The starting design is a 93-residue helical minibinder against the UPF0125 protein HNR38_000361 from Gammaproteobacteria. Its third helix runs across the target's strands and along a loop to a helix near the target's C-terminus, with its fourth helix also reaching that loop and helix.

Target sequence: MQVEVAYARPDKQRIVPVKVPEGTTVLEAVKLSGITEVFPEIEPDAIDMGIFGKVVKSPSEQALREGDRIELYRPLKIDPKQARLNRARKKG

Starting binder sequence: QITLLGLTKAEMREVVRAYNEHGKDAAEAYLRAIKRRNPRNLNLIPAFQYTRHYLESAAEEGIEKVTVEDLAEFIRENTGDKYAEEVDAFLAQ

In silico complex, binder last:
Amino acid sequence: MQVEVAYARPDKQRIVPVKVPEGTTVLEAVKLSGITEVFPEIEPDAIDMGIFGKVVKSPSEQALREGDRIELYRPLKIDPKQARLNRARKKG
Amino acid sequence: QITLLGLTKAEMREVVRAYNEHGKDAAEAYLRAIKRRNPRNLNLIPAFQYTRHYLESAAEEGIEKVTVEDLAEFIRENTGDKYAEEVDAFLAQ
């Protein structure tokens, strides 16, 4: 079956099509895709993943379906709560 | 005409309105629809992610109202100084 693995930075974006056996998990497909060769900063065992905007809770256990697009989500540089606190301090 | 990670200012206003009027689930549904309509605009992946994290955190803290400026600044903070002019231009239009 065929799936896609997508990752985007503001300056560089890729979709990698991957042909995988039935029963392949989300994590396995990401590792098979070779997307880490294009984006070495990706840590497959730590990065948040989703399928069409729905977060995958256990990428190592969730099987893929034909045509799924796996999205890899960049780690945040700043926590949203901390960002709001910082901006409130600047205003205050 | 200026977008922030593929989101127009009008789209971001509608996301904010959805959150302020109907909560995080409505805002996330609107964002997902934008991404579905533009499957080849891959910048919408981080745009959706940063916006989702901000809004989910806001909802968890009981914050009922957010602004376009709040979201744009959070995106800037996660994308770095390289895009600060883009954020400023986006907000100015």

On the strand side, binder Leu42 and Ile45 rest against target residues including Ile15, Glu71 and Tyr73. Farther along, binder Phe74 lies against target Leu76, Ile78, Pro80 and Ala83. The structures and the effect of every edit come from computer prediction, not from measurement.

What happens with R40G, which removes the side chain of a binder loop arginine that has no steady contact with the target? The edit is predicted to be harmless, and the starting sequence remains the working design. Gly40 makes no steady contact either, so there was probably little to lose here.

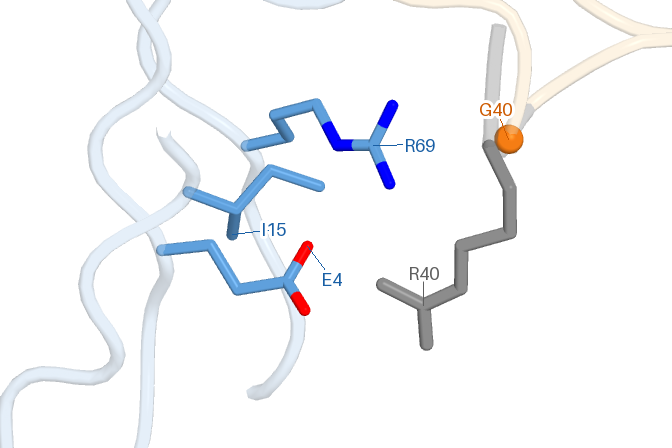
R40G is shown near target Glu4, Ile15 and Arg69, with the old side chain in gray, the new one in orange and target residues in blue. In every panel, a dashed line is a polar contact in that particular model; the text follows the consensus of the predictions, so the two can differ.

How does K35L fare, given that Lys35 in the binder's second helix forms a salt bridge with target Glu71? It is predicted to be very helpful, and this candidate becomes the working design. Leu35 settles against target Phe52, while binder Arg32, Arg40 and Ile45 gain contacts with target Gly53, Glu4 and Arg69, respectively. Covering an aromatic ring with a nonpolar side chain may be worth more than a salt bridge that competes with water.

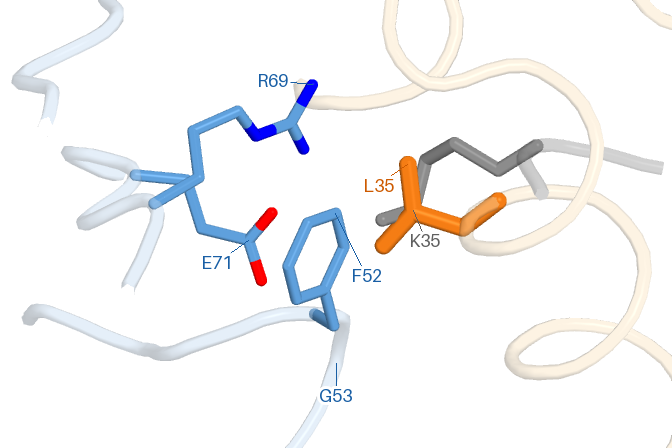
K35L is shown with target Phe52, Gly53, Arg69 and Glu71.

What about N43L, early in the binder's third helix, where Asn43 now only grazes target Ala8, Arg9 and Gln13? This edit is predicted to be helpful and is carried forward alongside K35L. Leu43 lies against target Pro10 and Gln13. Leucine probably suits the proline ring and the carbon stem of glutamine better than a short polar amide does.

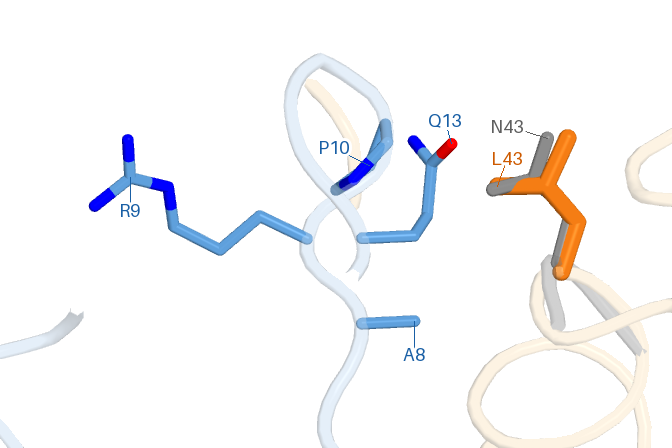
N43L appears beside target Ala8, Arg9, Pro10 and Gln13.

Glu77, in the binder's fourth helix, has a salt bridge with target Arg87, so what does E77A do? The edit is predicted to be harmless, with no real change, and the working design keeps its glutamate. Ala77 merely brushes target Lys77 and Ile78. The lost charge pair apparently contributes little, as is common at a protein surface.

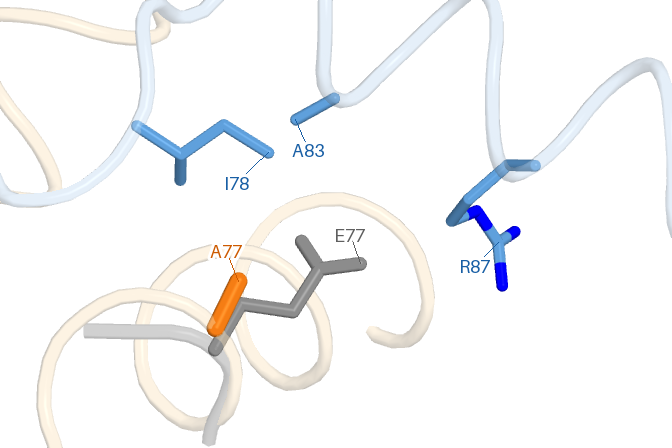
E77A is drawn with target Ile78, Ala83 and Arg87.

What follows from F74I in the same helix, where binder Phe74 meets target Leu76, Ile78, Pro80 and Ala83? The swap is predicted to be harmful, and Phe74 stays. Ile74 loses target Leu76 and hardly reaches the other three, although binder Glu77 picks up contacts with target Ile78 and Ala83. The smaller, branched side chain seems unable to span this nonpolar patch as the ring does.

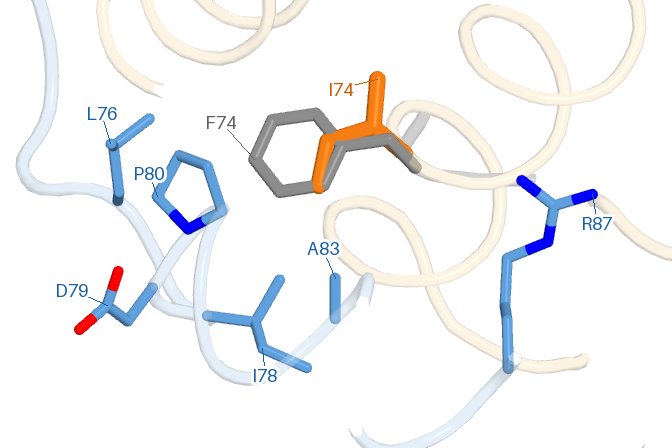
F74I is shown among target Leu76, Ile78, Pro80 and Ala83.

How does the design respond to G80A, at a binder loop glycine in faint contact with target Lys77? The added methyl group is predicted to be harmful, and the candidate is set aside. Ala80 makes the same faint contact, so the contacts do not explain the result. One possibility is that the loop needs backbone angles that glycine adopts more easily.

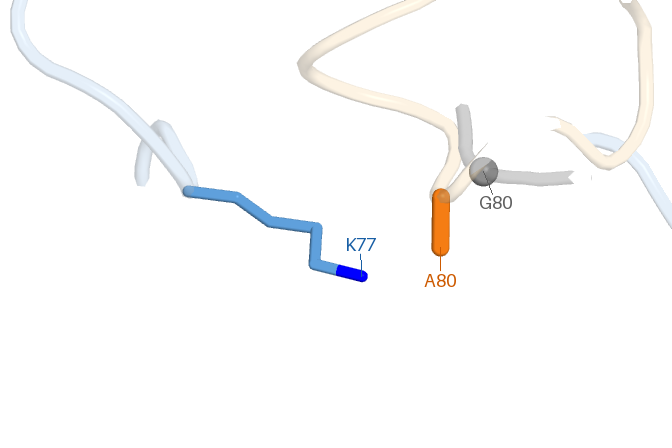
G80A appears next to target Lys77.

What comes of E73W, which puts a large ring in the binder's fourth helix where Glu73 just reaches target Arg87? It is predicted to be harmless but no gain, leaving the working design unchanged. Trp73 does lie against target Arg87. Aromatic rings often pair well with arginine, but this added contact seems to count for little.

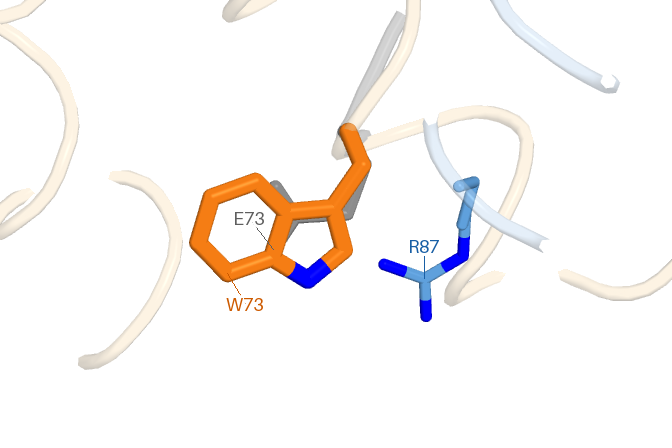
E73W is drawn beside target Arg87.

Binder Leu42, in the third helix, sits against Gln13, Arg14 and Ile15 on a target strand; what is the effect of L42F? This candidate is predicted to be very harmful and is dropped. Phe42 keeps target Gln13 and Ile15 but loses Arg14. Binder Arg40, Ile45 and Tyr83 also lose interactions with target Glu4, Arg69 and Pro10, respectively. The scattered losses suggest that the bulkier ring fits poorly and shifts the binder.

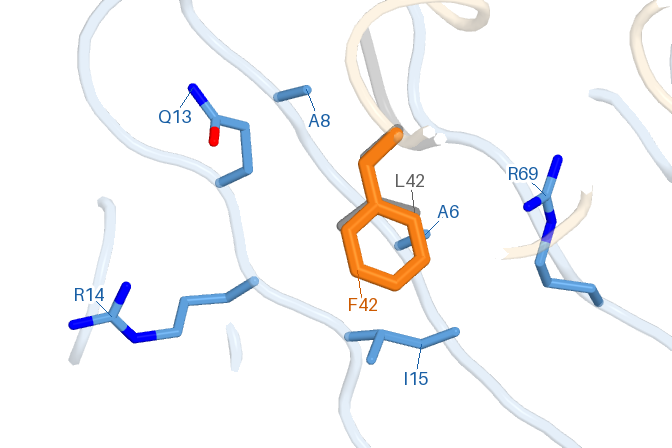
L42F is shown with target Gln13, Arg14, Ile15 and Arg69.

What does R32Q/L42Y/A58Q do, when binder Arg32 leans on target Gly53 and Lys54, Leu42 covers target Gln13 to Ile15, and Ala58 skims target Arg84? Together the edits are predicted to be very harmful, and none is kept. Gln32 hydrogen-bonds to the backbone of target Gly53, and Gln58 to target Arg84. However, Tyr42 loses target Arg14, and binder Ile45 loses target Ala6 and Arg69. The resemblance to L42F makes tyrosine a plausible cause, though this candidate cannot separate the three edits.

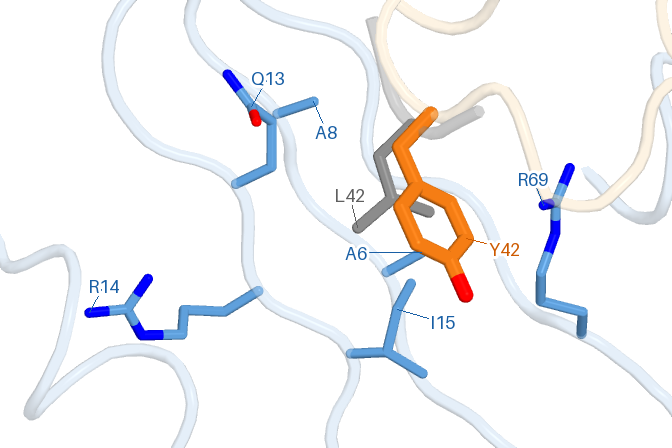
L42Y is drawn near target Ala6, Gln13, Arg14, Ile15 and Arg69.

And K82N, in the binder's fifth helix, where Lys82 lightly touches target Asp11? The predicted effect is neutral, so the working design retains lysine. Asn82 has no lasting contact with the target, and binder Tyr83 loses its hydrogen bond to the backbone of target Pro10. Neither interaction appears to be essential.

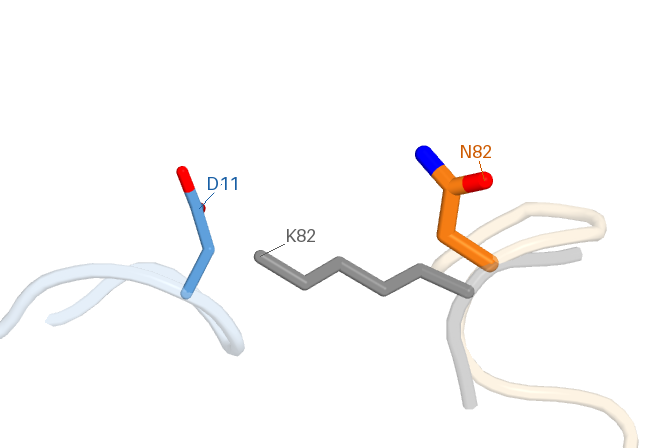
K82N appears beside target Asp11.

What results from F48N, given that Phe48 in the binder's third helix rests on target Gly53 and Tyr73? The edit is predicted to be harmful and is not adopted. Asn48 loses target Tyr73 and only grazes Gly53, while binder Arg40 ends up near the like charge of target Arg69. A small amide probably cannot replace the broad surface that the ring offers these two loop residues.

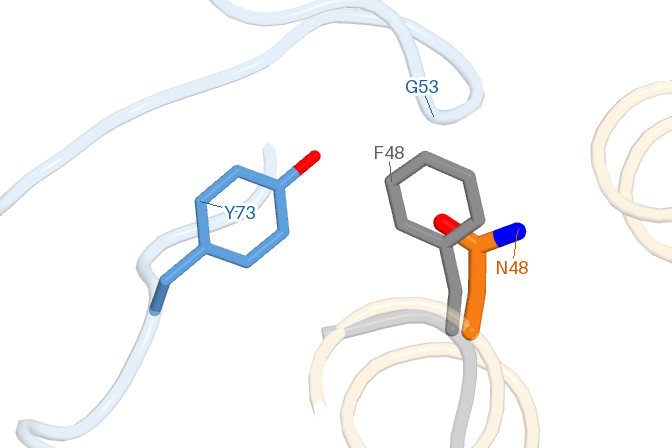
F48N is shown with target Gly53 and Tyr73.

One helical turn away, binder Ile45 contacts target Ala6, Arg69, Glu71 and Tyr73; how does I45N turn out? It is predicted to be very harmful, so isoleucine remains. Of the four target partners, Asn45 keeps only Glu71, and binder Arg32, Arg40 and Pro46 lose contacts too. Although two of those partners are charged, the site probably favors a nonpolar side chain lying against their carbon portions.

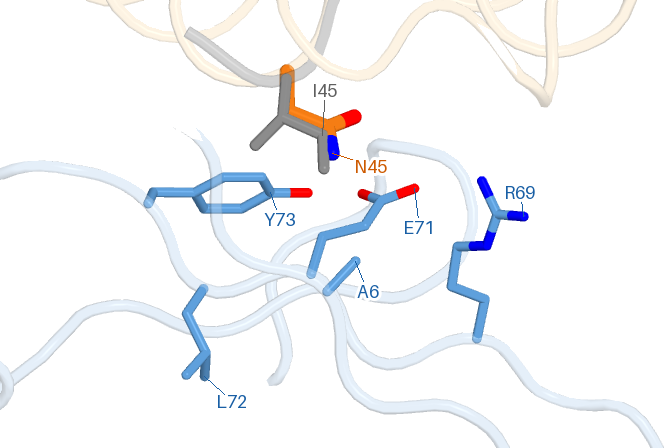
I45N is drawn among target Ala6, Arg69, Glu71, Leu72 and Tyr73.

What if H53R replaces the histidine in the binder's third helix that lies against target Leu76? This edit is predicted to be harmless, and the working design stays as it is. Arg53 lies against the same leucine, suggesting that either side chain supplies enough surface for the contact.

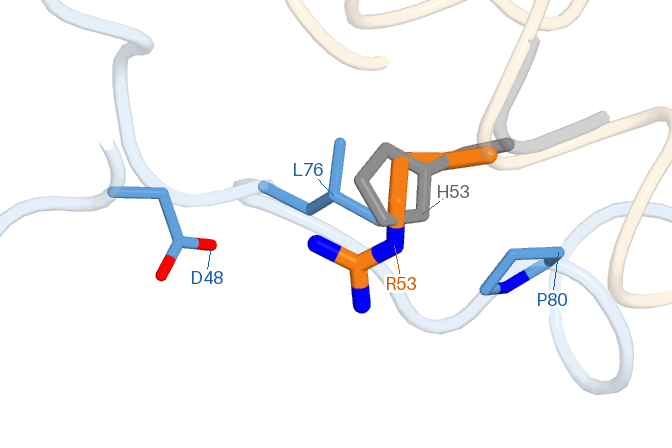
H53R appears with target Asp48, Leu76 and Pro80.

How does R32Q/L42R/Q49V fare, where binder Arg32 meets target Gly53 and Lys54, Leu42 meets target Gln13 to Ile15, and Gln49 touches target Tyr73 and hydrogen-bonds to the backbone of target Arg74? The combination is predicted to be very harmful and is discarded. Gln32 bonds to the backbone of target Gly53, but Arg42 loses target Arg14, and Val49 keeps target Tyr73 without the hydrogen bond. Binder Ile45 again loses target Ala6 and Arg69. An oversized residue at position 42 would fit the earlier results, though the other edits may contribute.

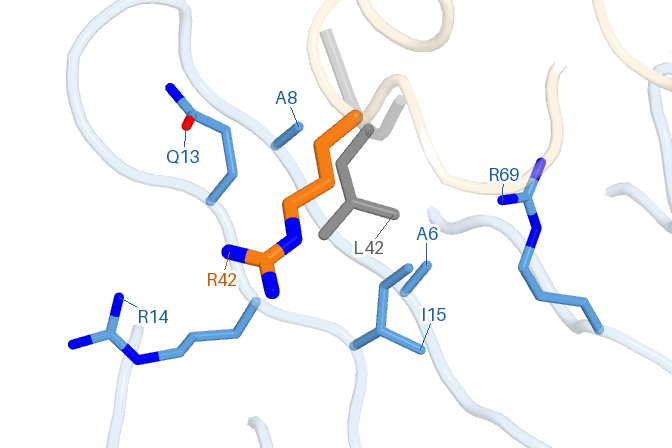
L42R is shown near target Ala6, Gln13, Arg14, Ile15 and Arg69.

What about P46L/Q49N/E77A, with binder Pro46 resting on target Ala8, Gln49 engaging target Tyr73 and Arg74, and Glu77 paired with target Arg87? This set is predicted to be helpful, and all three edits enter the working design. Leu46 reaches target Ala8, Arg9, Pro10 and Arg74. Asn49 preserves both of glutamine's interactions, while Ala77 gives up the salt bridge. The wider reach of Leu46 is a plausible explanation, especially as E77A alone was neutral, but no candidate isolates it.

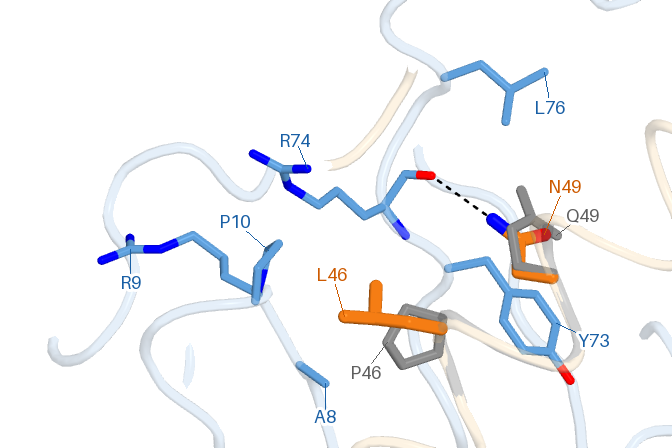
P46L/Q49N is drawn with target Ala8, Arg9, Pro10, Tyr73 and Arg74.

Asp70, in the binder's fourth helix, forms a salt bridge with target Arg87; what does D70Q bring? Removing the charge is predicted to be harmless, though without benefit, and the edit is not carried forward. Gln70 still touches target Arg87. Once again, the outcome seems insensitive to how the binder meets this arginine.

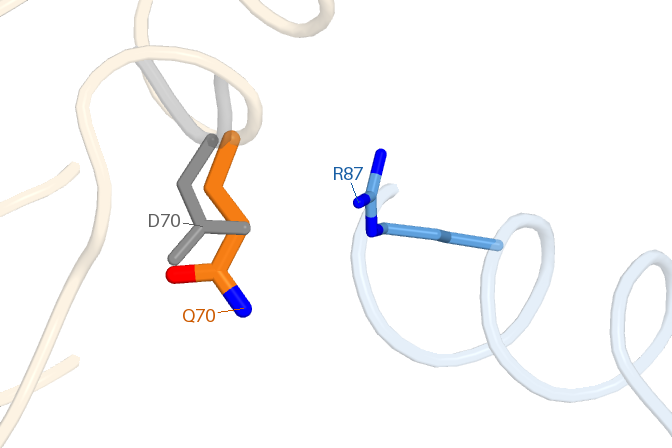
D70Q appears next to target Arg87.

What happens with I45R, where binder Ile45 now lies against target Ala6, Glu71 and Tyr73? The edit is predicted to be very harmful, and the working design keeps Ile45. Arg45 gains a salt bridge with target Glu71, but it loses target Ala6 and Tyr73 and comes close to the positive charge of target Arg69. Binder Leu35 and Arg36 also come away from target Phe52. As with asparagine, a polar group appears to be a poor substitute for compact nonpolar packing.

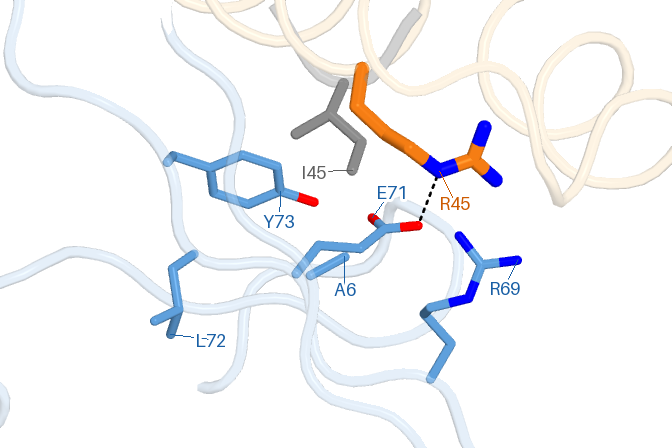
I45R is shown among target Ala6, Arg69, Glu71, Leu72 and Tyr73.

The best design of the series carries K35L/N43L/P46L/Q49N/E77A. It is predicted to be far better than the starting design, and its interface is modelled with confidence.

Final binder sequence: QITLLGLTKAEMREVVRAYNEHGKDAAEAYLRAILRRNPRNLLLILAFNYTRHYLESAAEEGIEKVTVEDLAEFIRANTGDKYAEEVDAFLAQ

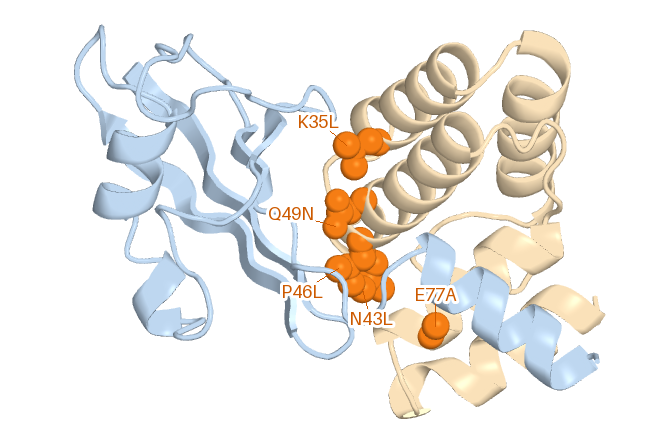
The whole final complex is shown with the target in pale blue, the binder in pale orange and the side chains that differ from the start as orange spheres.

For this target, the predictions favor nonpolar side chains of well-matched size. On the strand side, they favor binder Leu42 against target Gln13 to Ile15, and binder Ile45 against target Ala6, Glu71 and Tyr73. Leucines at binder positions 35 and 43 extend this surface toward target Phe52 and Gln13. Leucine at 46 may do likewise, though its support comes only from a combined edit, in which binder Asn49 retains the hydrogen bond to the backbone of target Arg74. Phenylalanine is preferred at binder position 48, against target Gly53 and Tyr73, and at 74, against the patch from target Leu76 to Ala83.

The predictions argue against bulkier residues at binder position 42, polar or charged ones at 45, the smaller replacements tried at 48 and 74, and alanine in place of Gly80. They tolerate the edits tried at binder positions 40, 53, 70, 73, 77 and 82, and they place little weight on individual salt bridges to target Arg87.